The target was a gamma-glutamylcyclotransferase AIG2-like domain-containing protein from Chloroflexota.

Target sequence: MRRRRAPREWVQHPIFVYGTLRPGQPNYGPFIGYYTVAILPALISGMTLYSLGAYPVMVESKGDSQVRGEVIILHPAAYYRVRLRLDQLEGCAPGEETGLYRRVKRQVKLINSSSEALVWCYLGNPEALAKYPHTPIPEGDWGVYLQEREISAKHD

Starting minibinder sequence: MKKEPVYLLFKSKKGVTGPQFTAEFFGENKEETVEIIKKALENSGLKDVEVELFDSLEEYLRVLREQ

Predicted starting complex, target first:
Amino acid sequence: MRRRRAPREWVQHPIFVYGTLRPGQPNYGPFIGYYTVAILPALISGMTLYSLGAYPVMVESKGDSQVRGEVIILHPAAYYRVRLRLDQLEGCAPGEETGLYRRVKRQVKLINSSSEALVWCYLGNPEALAKYPHTPIPEGDWGVYLQEREISAKHD
Amino acid sequence: MKKEPVYLLFKSKKGVTGPQFTAEFFGENKEETVEIIKKALENSGLKDVEVELFDSLEEYLRVLREQ
Repeated sequence: MRRRRAPREWVQHPIFVYGTLRPGQPNYGPFIGYYTVAILPALISGMTLYSLGAYPVMVESKGDSQVRGEVIILHPAAYYRVRLRLDQLEGCAPGEETGLYRRVKRQVKLINSSSEALVWCYLGNPEALAKYPHTPIPEGDWGVYLQEREISAKHD
Repeated sequence: MKKEPVYLLFKSKKGVTGPQFTAEFFGENKEETVEIIKKALENSGLKDVEVELFDSLEEYLRVLREQ
């Protein structure tokens, strides 16, 4: 009988988070925070960030735009469980694909360093994004975007 | 100049079953890379995790297979 689950990986990869999964954002605690071993501020290049209101979507772009996030190193005992739950949250679980995101490996640069990390991240599909009203985030930083909107609302 | 990978083996102090995870880091200065990660581990406050560092994927995989 062929097994349906993949064999255990010998190399695990951190997860790069840029939106609602970032430390201090609503999904960090429920999905990640209990299992975090380390948090490393990072930038991913060649990406454009968009707001869909309640959450952002990062898509590949041909420019040199950057998106700010964090590299999360997970506790090894929780790695597969957390990744499965994140795949389900982002609509990437096998047989449950929604088409908005896909999980990919990308290289990100650690802030204030020449160091880079190979990470899992959830990348938006441009065709799926086009189905919704969305607003560019030129700063490439979801946290800054939310803060600026709060300040602007107070000036009304 | 080609950046050199650094492989990190993370262990629980209570013993680890299954694969130790690694983060593939690339930098011109391995000591800088290691220092950044050590500072991040200190800031996390977790005390049940030990870190071993390898600068060769081959040696990292050999250690994993022996566990």

All structures and outcomes described here were computed, and none was measured experimentally.

## Mutant 1: F10W

Binder F10, in the first strand, rested against target V37 and I73. Its replacement with tryptophan was predicted to be tolerated. W10 made no lasting target contact, suggesting that those of F10 were dispensable. The starting design remained the parent.

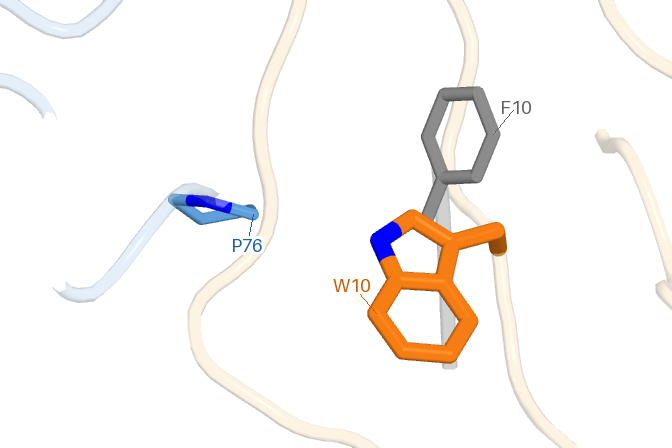
F10W near target P76, with the parent overlaid on the new pose, the old side chain gray, the new one orange and the target residue blue. Each close-up shows one of several predicted models, with close polar atoms joined by dashes; the text goes by what most predictions agree on, which may be fewer bonds.

## Mutant 2: A23M+Q67N

Binder A23, in the second strand, touched target P14, while the terminal Q67 had no steady partner. Predicted affinity rose, and this mutant became the parent. M23 still met P14, and binder T22 and E24 gained hydrogen bonds to the target's Q12 backbone and H13, respectively. Because N67 stayed unengaged, a better fit of the longer methionine was the likelier cause, although it was not tested alone.

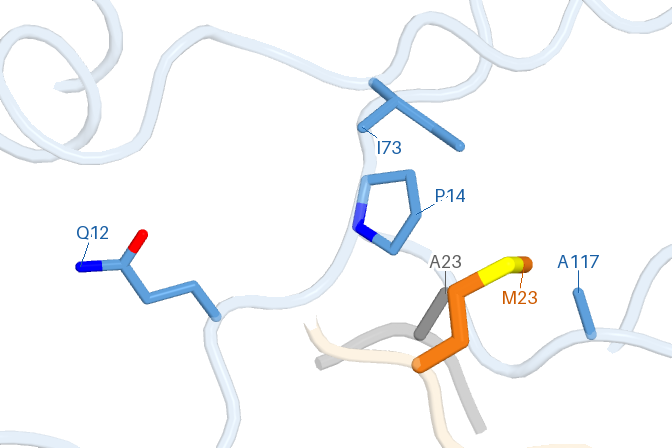
A23M among target Q12, P14, I73 and A117.

## Mutant 3: E24G+F26S

Binder E24 hydrogen-bonded to target H13 and lay against L118, while binder F26 leaned on target Q107. Their backbones paired with target L118 and E116. Predicted binding was weaker. G24 kept only its backbone bond, and S26 bonded to Q107 but lost the E116 pairing. Smaller, more flexible residues probably supported this strand less well.

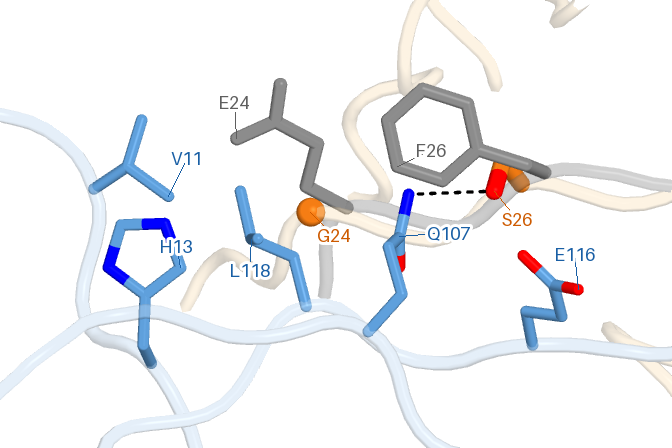
E24G+F26S with target H13, Q107, E116 and L118.

## Mutant 4: Q20Y+F25R+S44W

In the binder's second strand, Q20 grazed target P76 and F25 touched target S115; in its first helix, S44 bonded to the target V37 backbone. The replacements were predicted to be severely damaging. No reliable complex emerged, so contacts could not explain the loss, though a misplaced charge or excess bulk was plausible.

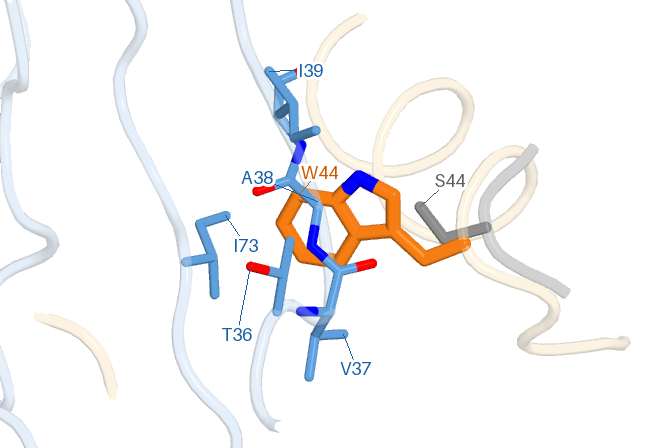
S44W overlaid on the parent's pose, near target V37, A38, I39 and I73.

## Mutant 5: E24I

Binder E24, the partner of target H13 and L118, became isoleucine. Predicted affinity hardly changed, and the parent was kept. I24 retained only the backbone bond to L118. The binder shifted, and its K3 gained a salt bridge to target E116, perhaps offsetting the losses.

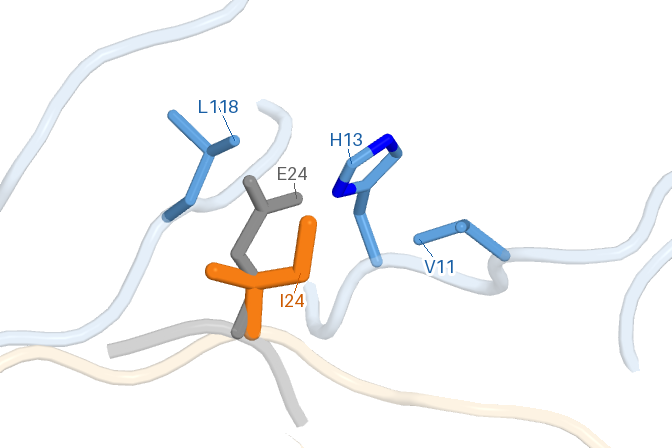
E24I with target V11, H13 and L118.

## Mutant 6: T22D+E32K+I36Q

Binder T22 touched target V11 and bonded to the Q12 backbone, while helical E32 bonded to target S114 and I36 met target S113. The combination was predicted to be tolerated, but was not adopted. D22 preserved the threonine's contacts, K32 moved to S113, and Q36 hydrogen-bonded to S113 while touching target L40 and N112. The new polar contacts apparently brought no net benefit.

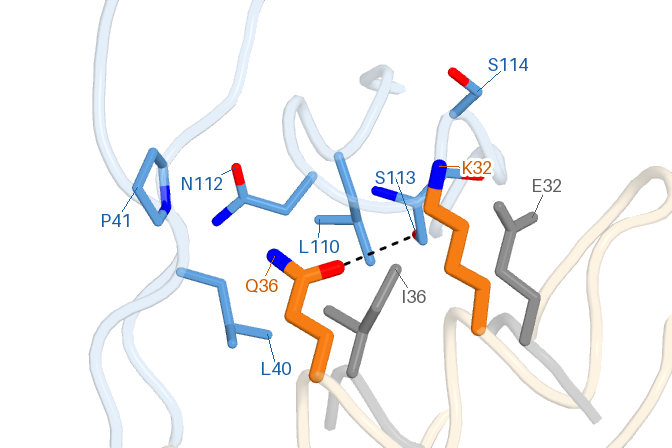
I36Q+E32K near target L40, N112, S113 and S114.

## Mutant 7: T22I

Binder T22, against target V11 and Q12, was next replaced alone. Isoleucine was predicted to be advantageous and was carried forward. The pose shifted, the I22 backbone paired with target W10 and Q12, and binder K3 engaged target S114 and E116. Mutant 5 had gained the same K3 contacts without benefit, so the strand pairing, which suits a β-branched residue, seemed the better explanation.

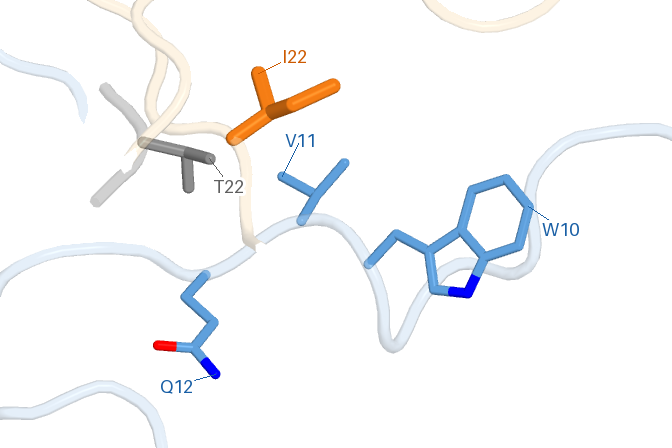
T22I beside target W10, V11 and Q12.

## Mutant 8: K3R+E28Q

Both positions lay in binder loops: K3 formed a salt bridge with target E116 and bonded to the S114 backbone, and E28 also touched S114. Predicted affinity fell sharply. R3 held no stable contact and Q28 only brushed S114. Conserving the positive charge apparently did not conserve the geometry, although either replacement could have been responsible.

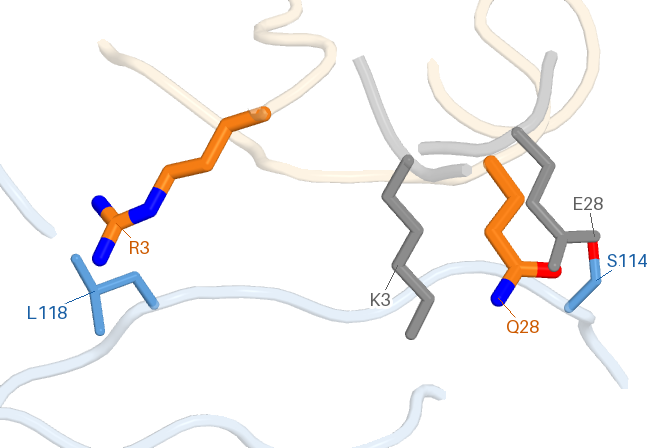
K3R+E28Q with target S114 and L118, the parent overlaid on the new pose.

## Mutant 9: I36M+A40L+R65E

Binder I36 lay loosely near target L40, L110, S113 and S115, and binder A40 sat against target L40. R65, in the second helix, touched the like-charged target R3 and bonded to the R4 backbone. Predicted binding was much weaker. M36 remained loosely engaged, the new leucine still met target L40, and E65 lost contact. Binder I37 also left target L40, so crowding by the leucine may have contributed.

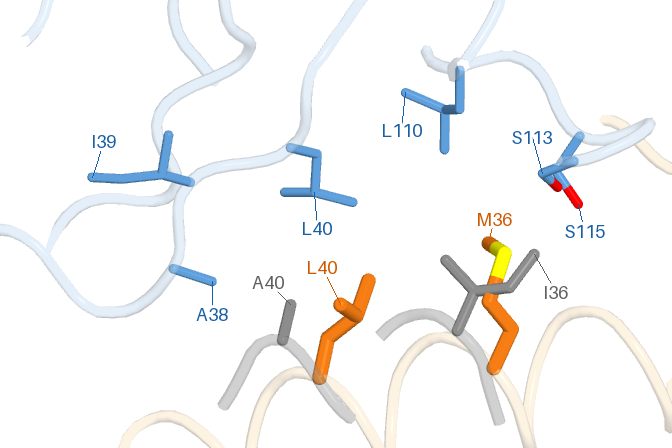
I36M+A40L facing target A38, I39, L40, L110, S113 and S115.

## Mutant 10: S44A

Binder S44 hydrogen-bonded to the target V37 backbone. Removing its hydroxyl was predicted to be damaging. A44 made only glancing contact with V37, and this single replacement suggested that the bond helped anchor the first helix.

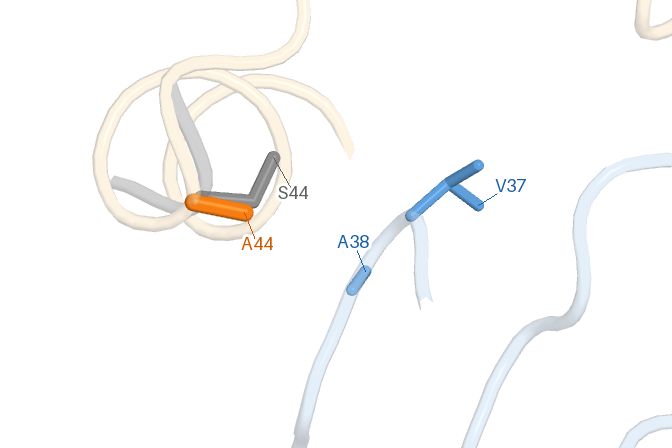
S44A beside target V37 and A38.

## Mutant 11: P19L+L46Q+L61I

Binder P19 in the second strand, L46 in a loop and L61 in the second helix touched target A77, V37 and A6, respectively. Predicted binding was stronger, and all three replacements entered the parent. L19 reached target P76 as well as A77, Q46 stayed on V37, and I61 had no persistent partner. Broader nonpolar contact by L19 was a plausible but unisolated cause.

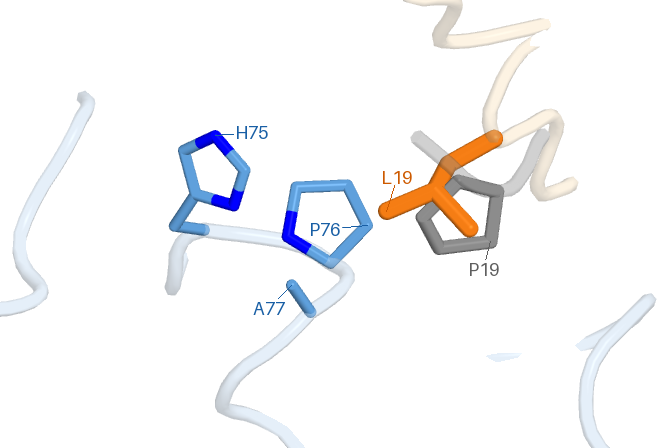
P19L with target H75, P76 and A77.

## Mutant 12: L64Y

Binder L64, in the second helix, lay against target V11. Tyrosine left predicted affinity about level, and the parent stood. Y64 found no steady partner, but binder I61 now touched target W10, possibly in compensation.

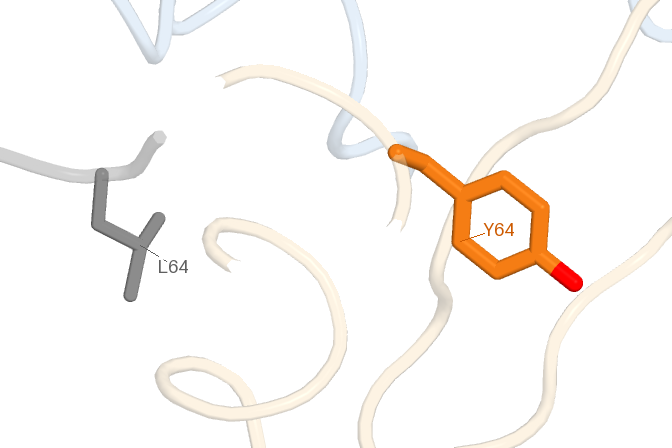
L64Y with the parent overlaid on the new pose and no target residue near enough to draw.

## Mutant 13: A40D+R62W

Binder A40 touched target L40, and binder R62 lay near the like-charged target R3. The pair was predicted to be highly damaging. In a shifted pose, D40 met target A38 and bonded to the I39 backbone, W62 was unengaged, and binder E24 no longer lay against target L118. A carboxylate probably suited the nonpolar surface at target L40 poorly, though R62W may have shared the blame.

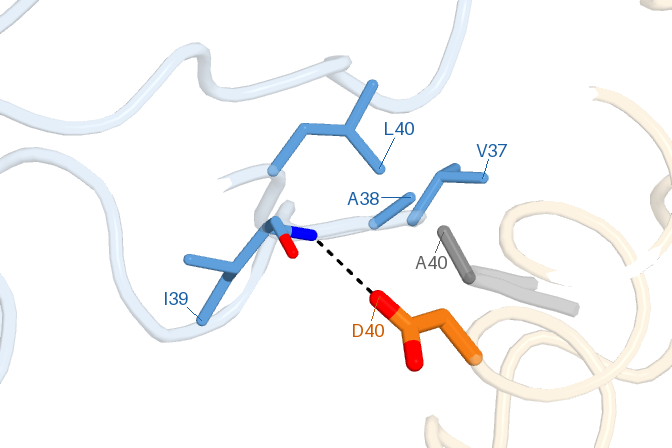
A40D near target V37, A38, I39 and L40.

## Mutant 14: D48V+L64Y

Binder D48, in the third strand, hydrogen-bonded to target H75, and binder L64 touched target V11. Predicted affinity rose, making this the new parent. V48 lost H75, the pose shifted, and binder K3 released its partners. Y64 now nestled against target R4, P7 and W10, with hydrogen bonds to R4 and the R5 backbone. Since L64Y alone had been neutral, D48V may have allowed a pose in which the tyrosine could reach this segment.

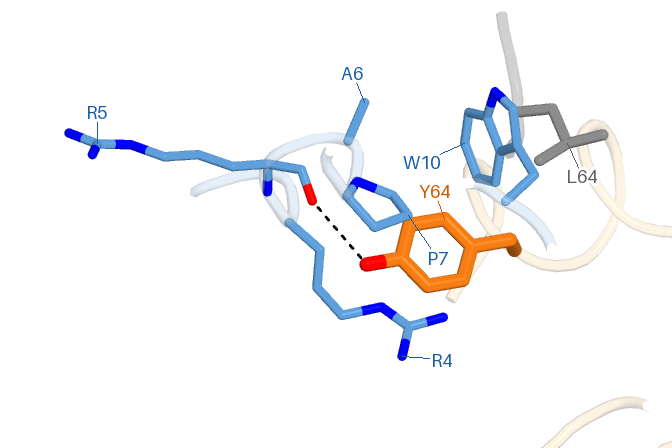
L64Y among target R4, R5, A6, P7 and W10, the parent overlaid on the new pose.

## Mutant 15: L9H+L41F

Binder L9, in the first strand, had no regular target contact, and helical L41 touched target A38. Predicted binding was far weaker. H9 remained off the interface and F41 added target V37 and I73, but binder Y60 lost target W10 and Y64 lost its bond to target R5. These changes hardly explained so large a loss; the binder's own packing may have been disturbed.

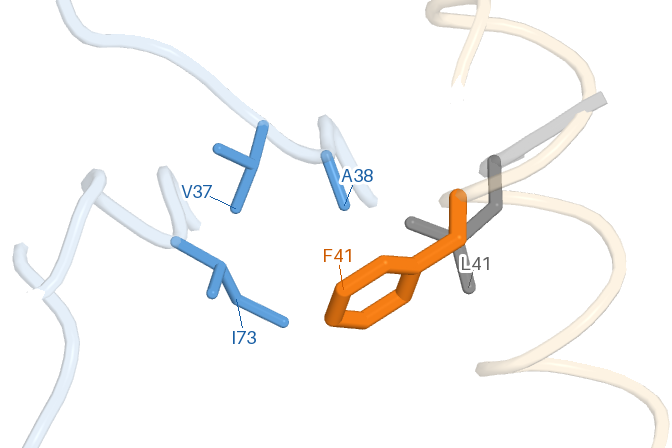
L41F against target V37, A38 and I73.

## Mutant 16: F10W+Q20K+I37F

Binder F10 by now had no steady partner, Q20 skimmed target P76, and I37 rested on target L40. Together the replacements were predicted to be damaging. Binder W10 reached target V37, F37 turned to target I73, and K20 approached target R4, while binder M23 lost target P14. Charge repulsion or displacement by the larger rings could each have contributed.

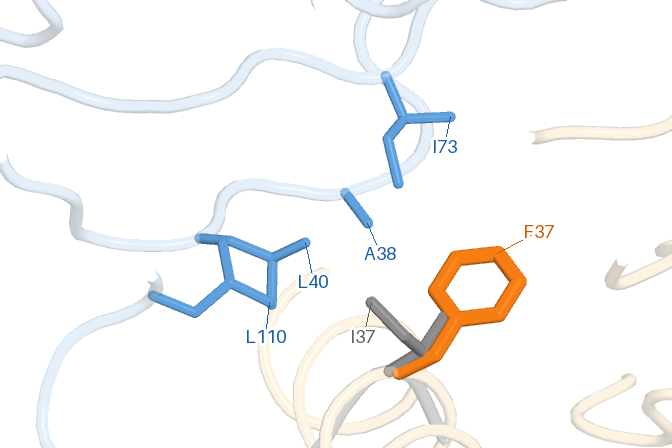
I37F with target A38, L40, I73 and L110.

## Mutant 17: Y64H

Binder Y64 engaged target R4, R5, P7 and W10. With histidine in its place, predicted affinity fell. H64 sustained none of these contacts, probably because its smaller ring lacked the tyrosine's reach and hydroxyl.

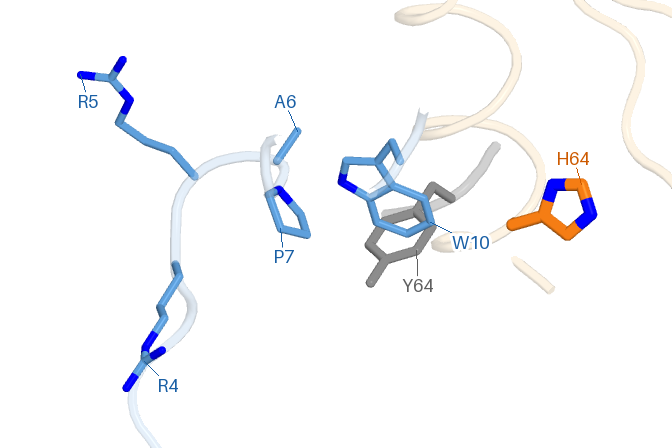
Y64H near target R4, R5, A6, P7 and W10.

## Mutant 18: E24I+R65K

Binder E24 still contacted target H13 and L118, while binder R65 lightly touched target R3 and W10. A steep fall in predicted affinity followed. I24 kept L118 and added target V11 but lost the H13 bond, and K65 had no lasting contact. E24I had been tolerated in mutant 5, so either R65K was costly or the glutamate mattered more in this parent.

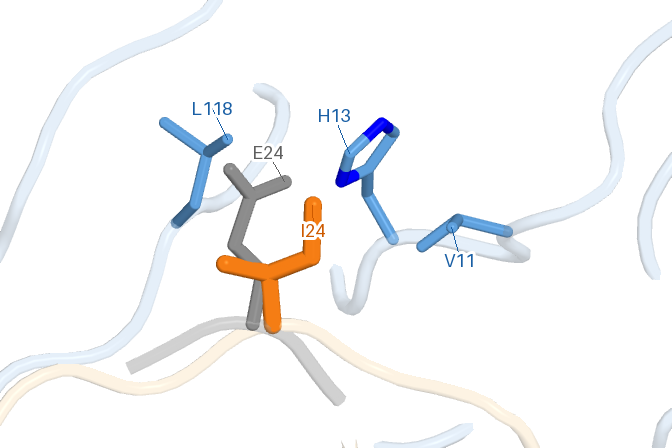
E24I beside target V11, H13 and L118.

## The final design and the target's preferences

Mutant 14 was the best design overall. It carried P19L+T22I+A23M+L46Q+D48V+L61I+L64Y+Q67N, its interface was modelled with confidence, and its predicted binding was much stronger than that of the starting design.

Final sequence: MKKEPVYLLFKSKKGVTGLQFIMEFFGENKEETVEIIKKALENSGQKVVEVELFDSLEEYIRVYREN

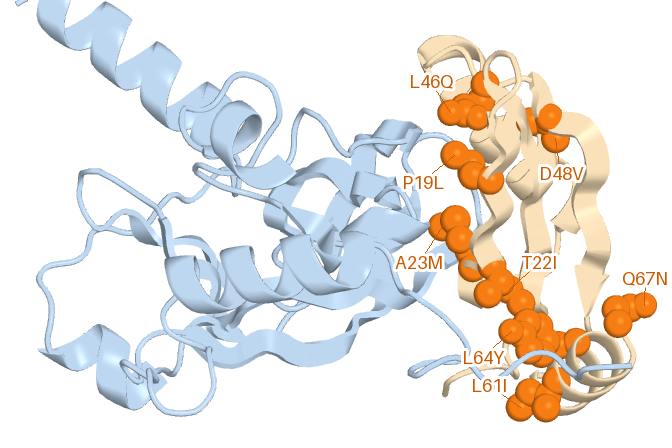
The final complex, with the target pale blue, the binder pale orange and side chains that differ from the start as orange spheres.

The predictions favored a binder whose second strand paired with the target backbone at E116 and L118 and presented mostly hydrophobic side chains. Binder L19, F21, I22, M23, F25 and F26 together covered target V11, P14, V37, I73, Q107 and A117, with isoleucine at position 22 supported by a single replacement. Glutamate, bonded to target H13, was the safest choice at position 24.

In the binder's first helix, the predictions favored a small nonpolar residue at position 40 against target L40 and a serine at position 44 for the target V37 backbone, with polar E32 and T33 facing target S113 to S115. In the second helix, binder L57, Y60 and I61 gathered around target W10, and tyrosine at position 64 reached the target's N-terminal loop when accompanied by D48V.

The predictions disfavored removing the hydroxyl at binder position 44 or shortening Y64 to histidine. They also disfavored combinations that shrank positions 24 and 26, put bulk or charge at position 40, introduced aromatic rings at 37, 41 or 44, replaced R65, or joined K3R with E28Q, although none of these replacements was shown to be responsible on its own.